A phenylalanine on one strand of the target, a YheU family protein from Bdellovibrio, lies beneath both framework and CDR3 side chains of the starting nanobody. All structures and changes in binding described here are computed, not measured.

The target sequence: MASEKRIALTNFVEIPMTALSDSILSGFIESFVRHHYPSSSESILIQKAIEVRTEIQNKELLIYFDLSDDTVHLIRAAKAYKKAL

The starting nanobody, numbered sequentially rather than by an antibody scheme: QVQLQESGGGLVQAGGSLRLSCAGSGRFDDIAAMAWFRQAPGKEREFVSSIYIGNGETVYRDSVKGRFTIARDNAANAVYLQMNSLKPEDTAVYYCAAIDLIRSRAYWGQGTQVTVSS

The predicted pose of the binder on its target:
């Protein structure tokens, strides 16, 4: 059984999907899938975008701003934890 | 494409108040949030507060809740941080940021110094 790595969120700021307009959320998802699946057909990209949107809606994927490199990431909620002080 | 300019920092005694302003220019169409961060000498930059453009929700670092209030001017690309009951540990350079989800990056101001003397 492979061990799962967890990601500490001490330098991350969550961006909840409920705080986003439909246009910003859709643009973000499209940009994400085109970057991560650059060789895929348009039909595959559409399917990946639907999957990503669903996973964000279900809180299985979380949107974070990463303070260490000033970028935005999608992080699986199961792999994320908030370090207690 | 986005430029930010902070103002309103200064020297204040503990228990005092300051109001920081962040004026934005450029295209804000893809900006999801505006936020304040701070960095004290020898420490890493840390989150202070954010406001989300789409719904106006606000988030605060625990240590500033009840003392700091973030607000946005709906007519302008400007954000403010009202800082009350200031403590020496609030001493830092305060940075304004605009978070662009589409480009997966942030735009930063140059910072404004806040110094709280005991």
């Amino acid at each position: 059984m492979a061990s799962e790595k967890r990601i500490a969120l001490t330098n991350f700021v969550e961006i909840p999907m409920t705080a986003l307009s439909d246009s910003i959320l859709s643009g973000f998802i499209e940009s994400f899938v085109r970057h991560h699946y650059p060789s895929s057909s348009e039909s595959i990209l559409i399917q990946k975008a639907i999957e990503v949107r669903t996973e964000i809606q279900n809180k299985e994927l979380l949107i974070y701003f990463d303070l260490s490199d000033d970028t935005v990431h999608l992080i699986r909620a199961a792999k994320a934890y908030k370090k207690a002080l | 494409q986005v430029q930010l300019q902070e103002s309103g920092g200064g020297l204040v005694q503990a228990g005092g108040s300051l109001r920081l302003s962040c004026a934005g220019s450029g295209r804000f169409d893809d900006i999801a949030a505006m936020a304040w961060f701070r960095q004290a000498p020898g420490k890493e930059r840390e989150f202070v507060s954010s406001i989300y453009i789409g719904n106006g929700e606000t988030v605060y670092r625990d240590s500033v809740k009840g003392r700091f209030t973030i607000a946005r001017d709906n007519a302008a690309n400007a954000v403010y941080l009202q800082m009350n009951s200031l403590k020496p540990e609030d001493t830092a350079v305060y940075y304004c940021a605009a978070i662009d989800l589409i480009r997966s990056r942030a735009y930063w101001g140059q910072g404004t110094q806040v110094t709280v003397s005991s």

That phenylalanine is the target's Phe65, which forms a hydrophobic patch with Val13 and Leu67. The binder's Phe37, Phe47, Ile99, Ala106 and Trp108 cover this patch, while its Arg45 forms a salt bridge with the target's Asp70. CDR2 lies along the target's Glu14 to Ala19, and the tip of CDR3 reaches the helix bearing Ile24, Phe28 and Ser31.

## Trial 1: positions 52 and 57

Replacing Tyr52 with Phe and Glu57 with Leu, both in CDR2, gives a predicted gain in affinity. Phe52 still rests against the target's Ile15, Pro16 and Ala19, though the tyrosine's hydrogen bond to the Glu14 backbone is gone. Leu57, like the glutamate, only grazes the area around the target's Pro16. A less polar CDR2 may suit this nonpolar stretch, but the two effects cannot be separated here. This variant becomes the current lead.

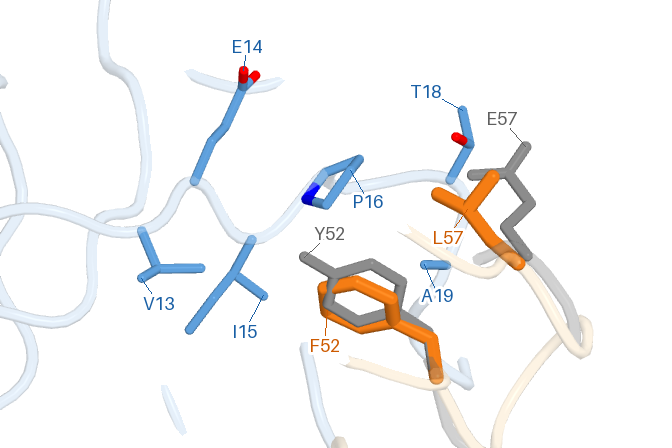
Tyr52 to Phe and Glu57 to Leu near Ile15, Pro16 and Ala19, with old side chains gray, new ones orange and target residues blue. The close-ups each come from a single predicted structure, whose polar contacts are dashed; the description keeps to bonds found in a majority of the models.

## Trial 2: position 57

With Leu57 changed to Val, the nanobody is predicted to bind about as well as the current lead. The shorter valine gives up the leucine's faint touch on the target's Pro16 and Ala19, so that touch probably contributes little. Leu57 stays.

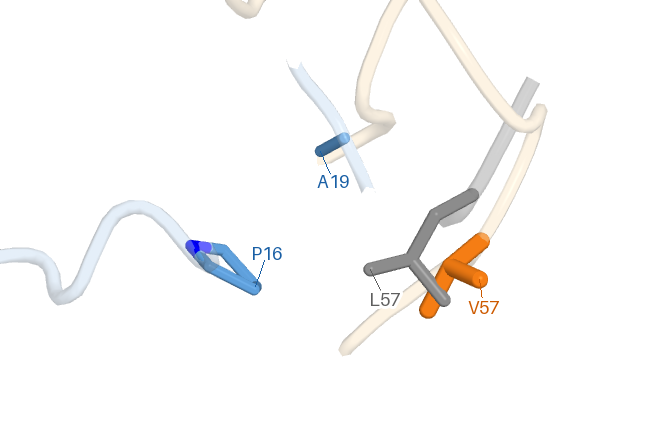
Leu57 to Val beside the target's Pro16 and Ala19.

## Trial 3: positions 54 and 101

Gly54 to Leu in CDR2 and Leu101 to Phe in CDR3 leave modelled binding roughly where it was. Leu54 reaches the target's Ala19 and Leu20, where glycine hardly made contact. Phe101 keeps the leucine's target partners, Ile15, Leu20, Ile24, Phe28 and Val72, and adds Ile63. The pose shifts, however, and contacts with the target's Phe65 and Asp70 are lost, perhaps offsetting the additions. Neither replacement is kept.

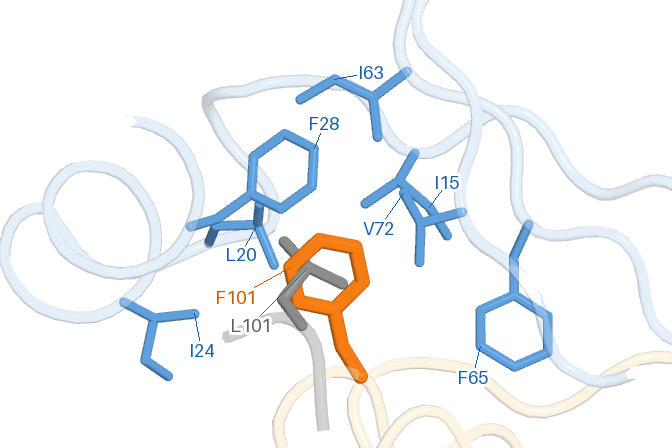
Leu101 to Phe among the target's Ile15, Leu20, Ile24, Phe28, Ile63 and Val72.

## Trial 4: positions 52 and 106

Phe52 to Tyr, with Ala106 to Asn in CDR3, is expected to leave the nanobody much less able to bind. Tyr52 holds the target's Ile15 and Ala19 but not Pro16. Asn106 leaves the target's Phe65 to hydrogen bond with Asp70, and the binder's Trp108 loses its packing against both. A larger, polar side chain may disturb this hydrophobic patch, although the tyrosine could share the blame.

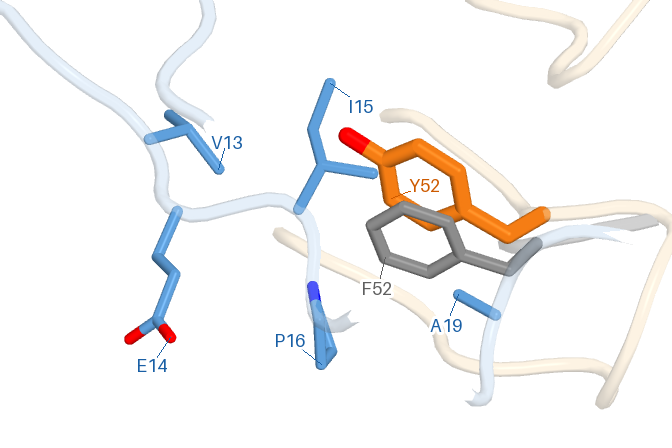
Phe52 to Tyr near the target's Ile15, Pro16 and Ala19.

## Trial 5: positions 55 and 105

Asn55 to Phe in CDR2, with Arg105 to Ser in CDR3, brings a large predicted loss of affinity. In the current lead, Asn55 hydrogen bonds to the backbone of the target's Thr18; phenylalanine cannot, although it touches Ala19 and Leu20. Position 105 barely reaches the target with either side chain. The missing hydrogen bond is a plausible cause, but this pair does not isolate it.

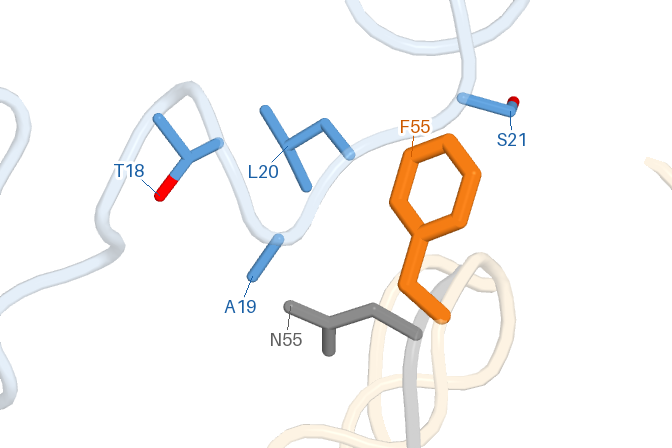
Asn55 to Phe beside the target's Thr18, Ala19 and Leu20.

## Trial 6: positions 29 and 31

The variant carrying Asp29 to Tyr and Ile31 to Met is computed to be about as good a binder as the current lead. Both CDR1 positions only brush the target's Ile24, before and after, which may be why the change matters so little. Neither replacement is carried forward.

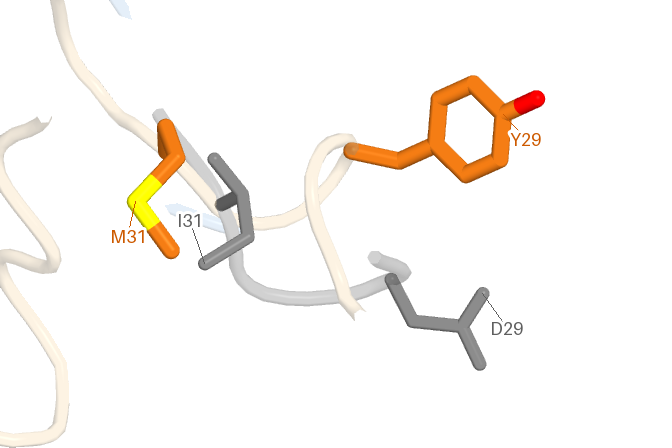
Ile31 to Met and Asp29 to Tyr, with no target residue close enough to be drawn.

## Trial 7: positions 99 and 106

Ile99 to Thr and Ala106 to Gln, placed in the current lead, shift predicted binding unfavorably. Both original CDR3 side chains lie against the target's Phe65. Thr99 instead hydrogen bonds to the target's Asp70, and Gln106 only skims Asp69 and Asp70. The pose moves, taking the binder's Phe37 off Val13 and Phe65. As in trial 4, a new hydrogen bond seems poor compensation for uncovering the aromatic ring.

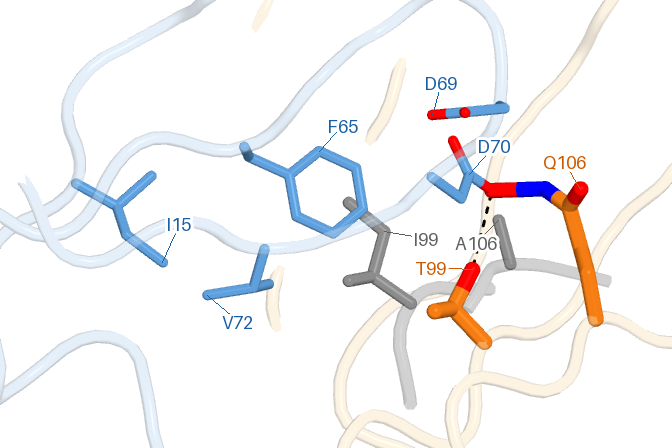
Ile99 to Thr and Ala106 to Gln near the target's Phe65, Asp69 and Asp70.

## Trial 8: position 55

Asn55 to Leu is expected to weaken the nanobody's hold on the target. Leucine is close to asparagine in size and still meets the target's Ala19, but cannot hydrogen bond to the Thr18 backbone. With no other replacement involved, this is good evidence that the amide matters.

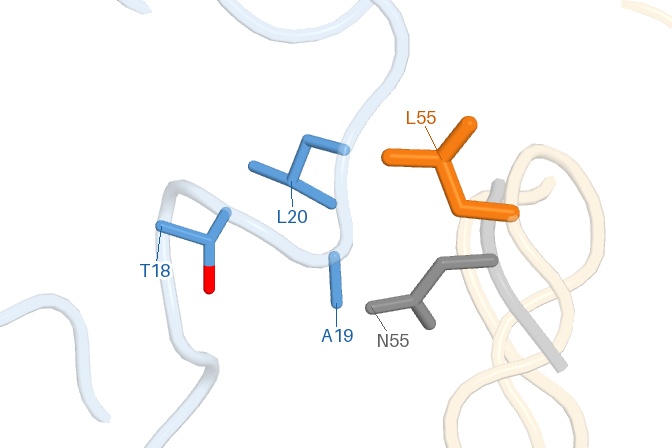
Asn55 to Leu beside the target's Thr18 and Ala19.

## Trial 9: positions 99 and 102

Ile99 to Met and Ile102 to Leu, both in CDR3, produce a steep drop in predicted affinity. Met99 spreads from the target's Phe65 onto Val13 and Leu67. Leu102 keeps the target's Gly27 and adds Phe28, but its backbone no longer hydrogen bonds to Ser31. The pose shifts, and the binder's Phe37 and Leu101 lose Phe65 and Ile15, respectively. Side chains that stay hydrophobic can apparently still be the wrong shape.

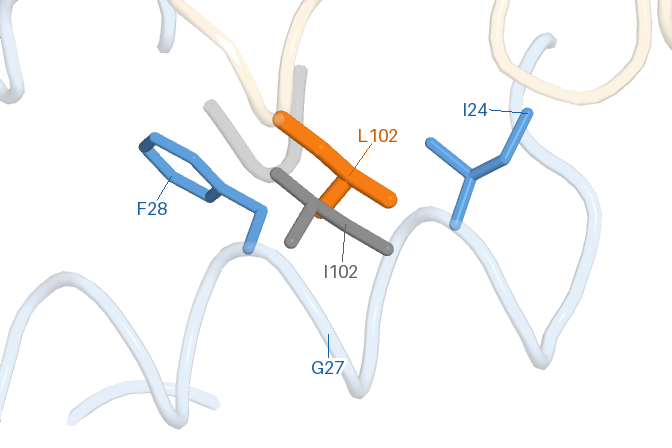
Ile102 to Leu near the target's Ile24, Gly27 and Phe28.

## Trial 10: position 102

With Ile102 to Leu alone, the nanobody is modelled as a worse binder than the current lead. Contact with the target's Gly27 survives, but the backbone hydrogen bond to Ser31 again disappears. Isoleucine, branched close to the main chain, may hold the loop in position for that bond. The loss is smaller than in trial 9, suggesting that Met99 added to the cost there.

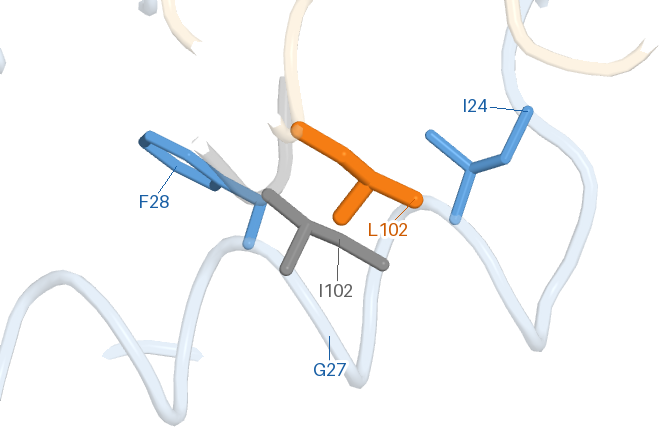
Ile102 to Leu on its own, against the target's Ile24, Gly27 and Phe28.

## Trial 11: positions 52 and 57

Phe52 to Tyr with Leu57 to Val leaves computed binding essentially unchanged. Tyr52 covers the target's Ile15, Pro16 and Ala19 as phenylalanine does, while Val57 makes no lasting contact. Either ring therefore seems acceptable, which points to Asn106 as the problem in trial 4 and hints that removing Glu57 drove the gain in trial 1. The current lead stands.

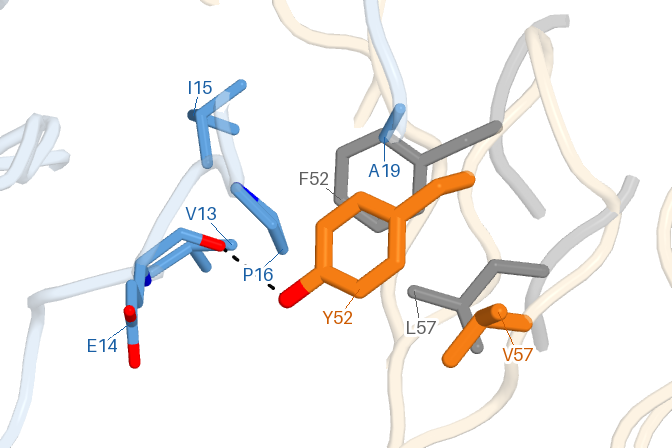
Phe52 to Tyr and Leu57 to Val near the target's Ile15, Pro16 and Ala19.

## Trial 12: positions 55 and 105

Asn55 to Asp with Arg105 to Tyr is predicted to leave the nanobody less able to bind. Aspartate keeps asparagine's shape and its contact with the target's Ala19, but has no amide hydrogen to donate, and the bond to the Thr18 backbone is lost. Tyr105 remains peripheral, though its neighbor Ser104 loses a hydrogen bond to the target's Val72 backbone. Either replacement could contribute, but the result fits the earlier ones at position 55.

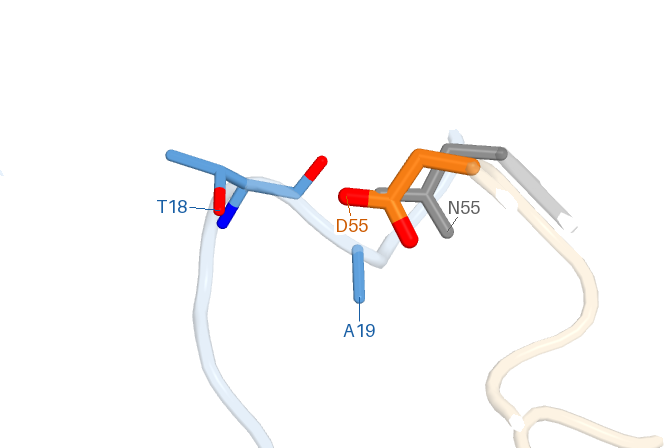
Asn55 to Asp beside the target's Thr18 and Ala19.

## Trial 13: position 104

Ser104 to Arg in CDR3 yields a gain in predicted affinity. Serine offered only its hydrogen bond to the backbone of the target's Val72. Arginine bonds to Val72 main chain to main chain, lies against that residue and the target's Phe28, Phe32 and His35, and hydrogen bonds to Ser31. Its long aliphatic stem and polar tip seem well matched to this aromatic helix face. The gain comes despite the loss of the binder's Arg45 salt bridge, and this variant becomes the current lead.

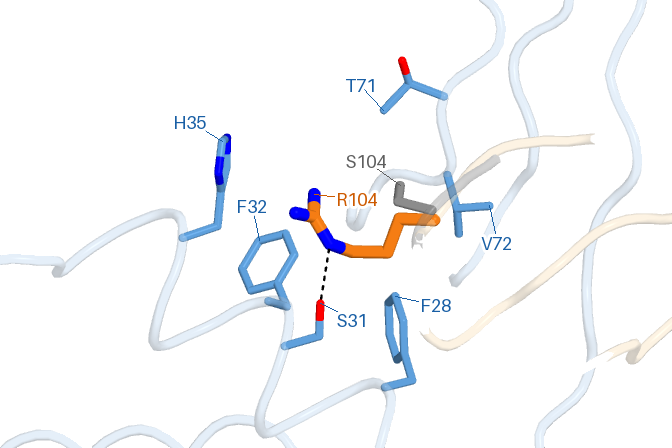
Ser104 to Arg among the target's Phe28, Ser31, Phe32, His35 and Val72.

## Trial 14: positions 53 and 54

With Ile53 to Phe and Gly54 to His in CDR2, the nanobody is expected to bind better than the current lead. Position 53 makes no persistent target contact either way. His54 lies across the target's Ala19, Leu20 and Ser21, surface that glycine left almost unused. The histidine is the likelier contributor, though Phe53 could act through loop shape. Both replacements are carried forward.

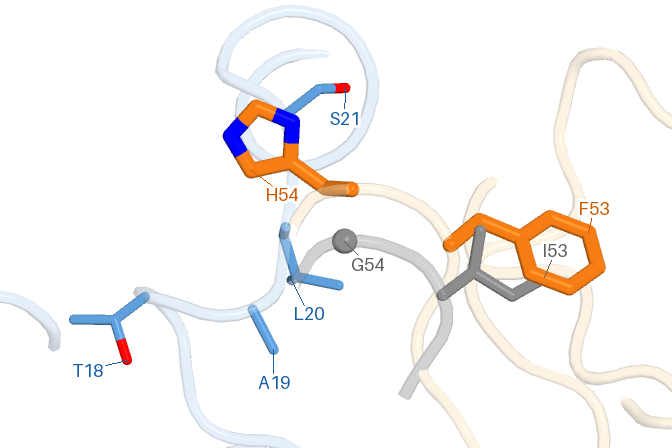
Gly54 to His and Ile53 to Phe near the target's Ala19, Leu20 and Ser21.

## Trial 15: positions 31 and 52

Ile31 to Tyr and Phe52 to Leu shift modelled binding sharply for the worse. Tyr31 remains at the margin of the target's Ile24, and Leu52 keeps the same target partners, Ile15, Pro16 and Ala19, so the contacts do not explain so large a loss. A flat ring may fit the proline better, or Tyr31 may disturb the binder's loops.

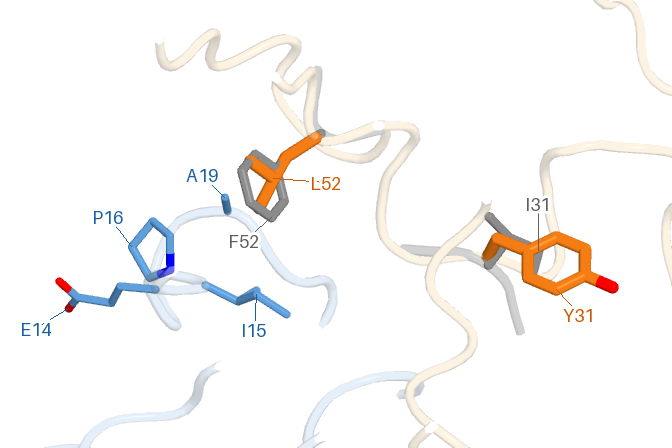
Phe52 to Leu and Ile31 to Tyr, shown with the target's Ile15, Pro16 and Ala19.

## Trial 16: positions 101 and 104

Leu101 to Asp with Arg104 to Tyr is predicted to leave the nanobody far less able to bind. No reliable arrangement of the complex emerges, so the new contacts are unknown. Aspartate would bring a charge to where leucine met the target's Ile24 and Phe28, and tyrosine may not reproduce arginine's fit along the helix. Either could be responsible.

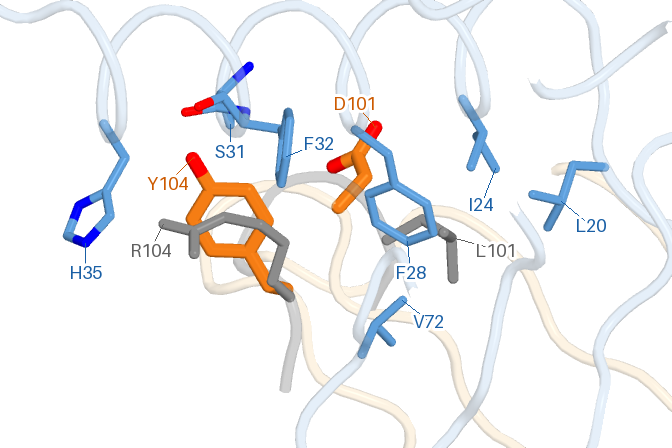
Arg104 to Tyr and Leu101 to Asp, shown with the target's Ile24, Phe28, Ser31, Phe32 and His35.

## The resulting design

The best design overall comes from trial 14 and carries Tyr52 to Phe, Ile53 to Phe, Gly54 to His, Glu57 to Leu and Ser104 to Arg. It is predicted to bind far better than the starting nanobody, with a confidently modelled interface.

Its sequence: QVQLQESGGGLVQAGGSLRLSCAGSGRFDDIAAMAWFRQAPGKEREFVSSIFFHNGLTVYRDSVKGRFTIARDNAANAVYLQMNSLKPEDTAVYYCAAIDLIRRRAYWGQGTQVTVSS

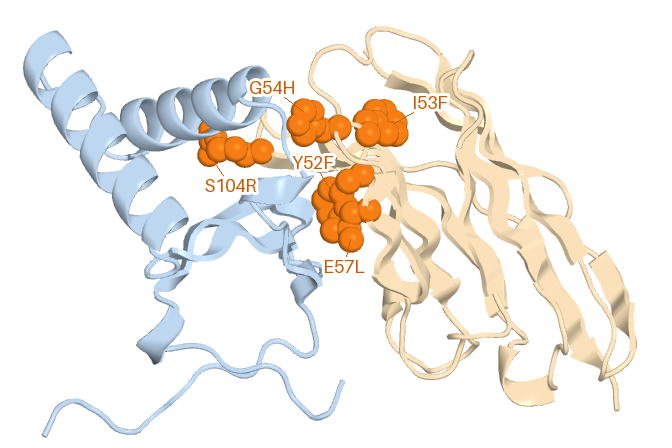
The final complex, with the target pale blue, the binder pale orange and side chains that differ from the start as orange spheres.

## What this target wants

The predictions favor nonpolar cover over the target's Val13, Phe65 and Leu67, supplied by the binder's Phe37, Phe47, Ile99, Ala106 and Trp108. Variants with polar residues at 99 or 106 fare worse, even when they hydrogen bond to the target's Asp70. The binder's Arg45 salt bridge comes and goes without tracking the outcome.

Against the target's helix, they favor a hydrophobic residue at binder position 101, isoleucine rather than leucine at 102, and arginine at 104, the best isolated gain.

Along the target's Ile15 to Ser21, they favor an aromatic ring at binder position 52, asparagine at 55, a nonpolar residue at 57, and histidine at 54, tested only alongside Phe53. The changes to avoid are those that uncover the target's Phe65, give up the hydrogen bonds to its Thr18 and Ser31, or, less certainly, place a charge at binder position 101.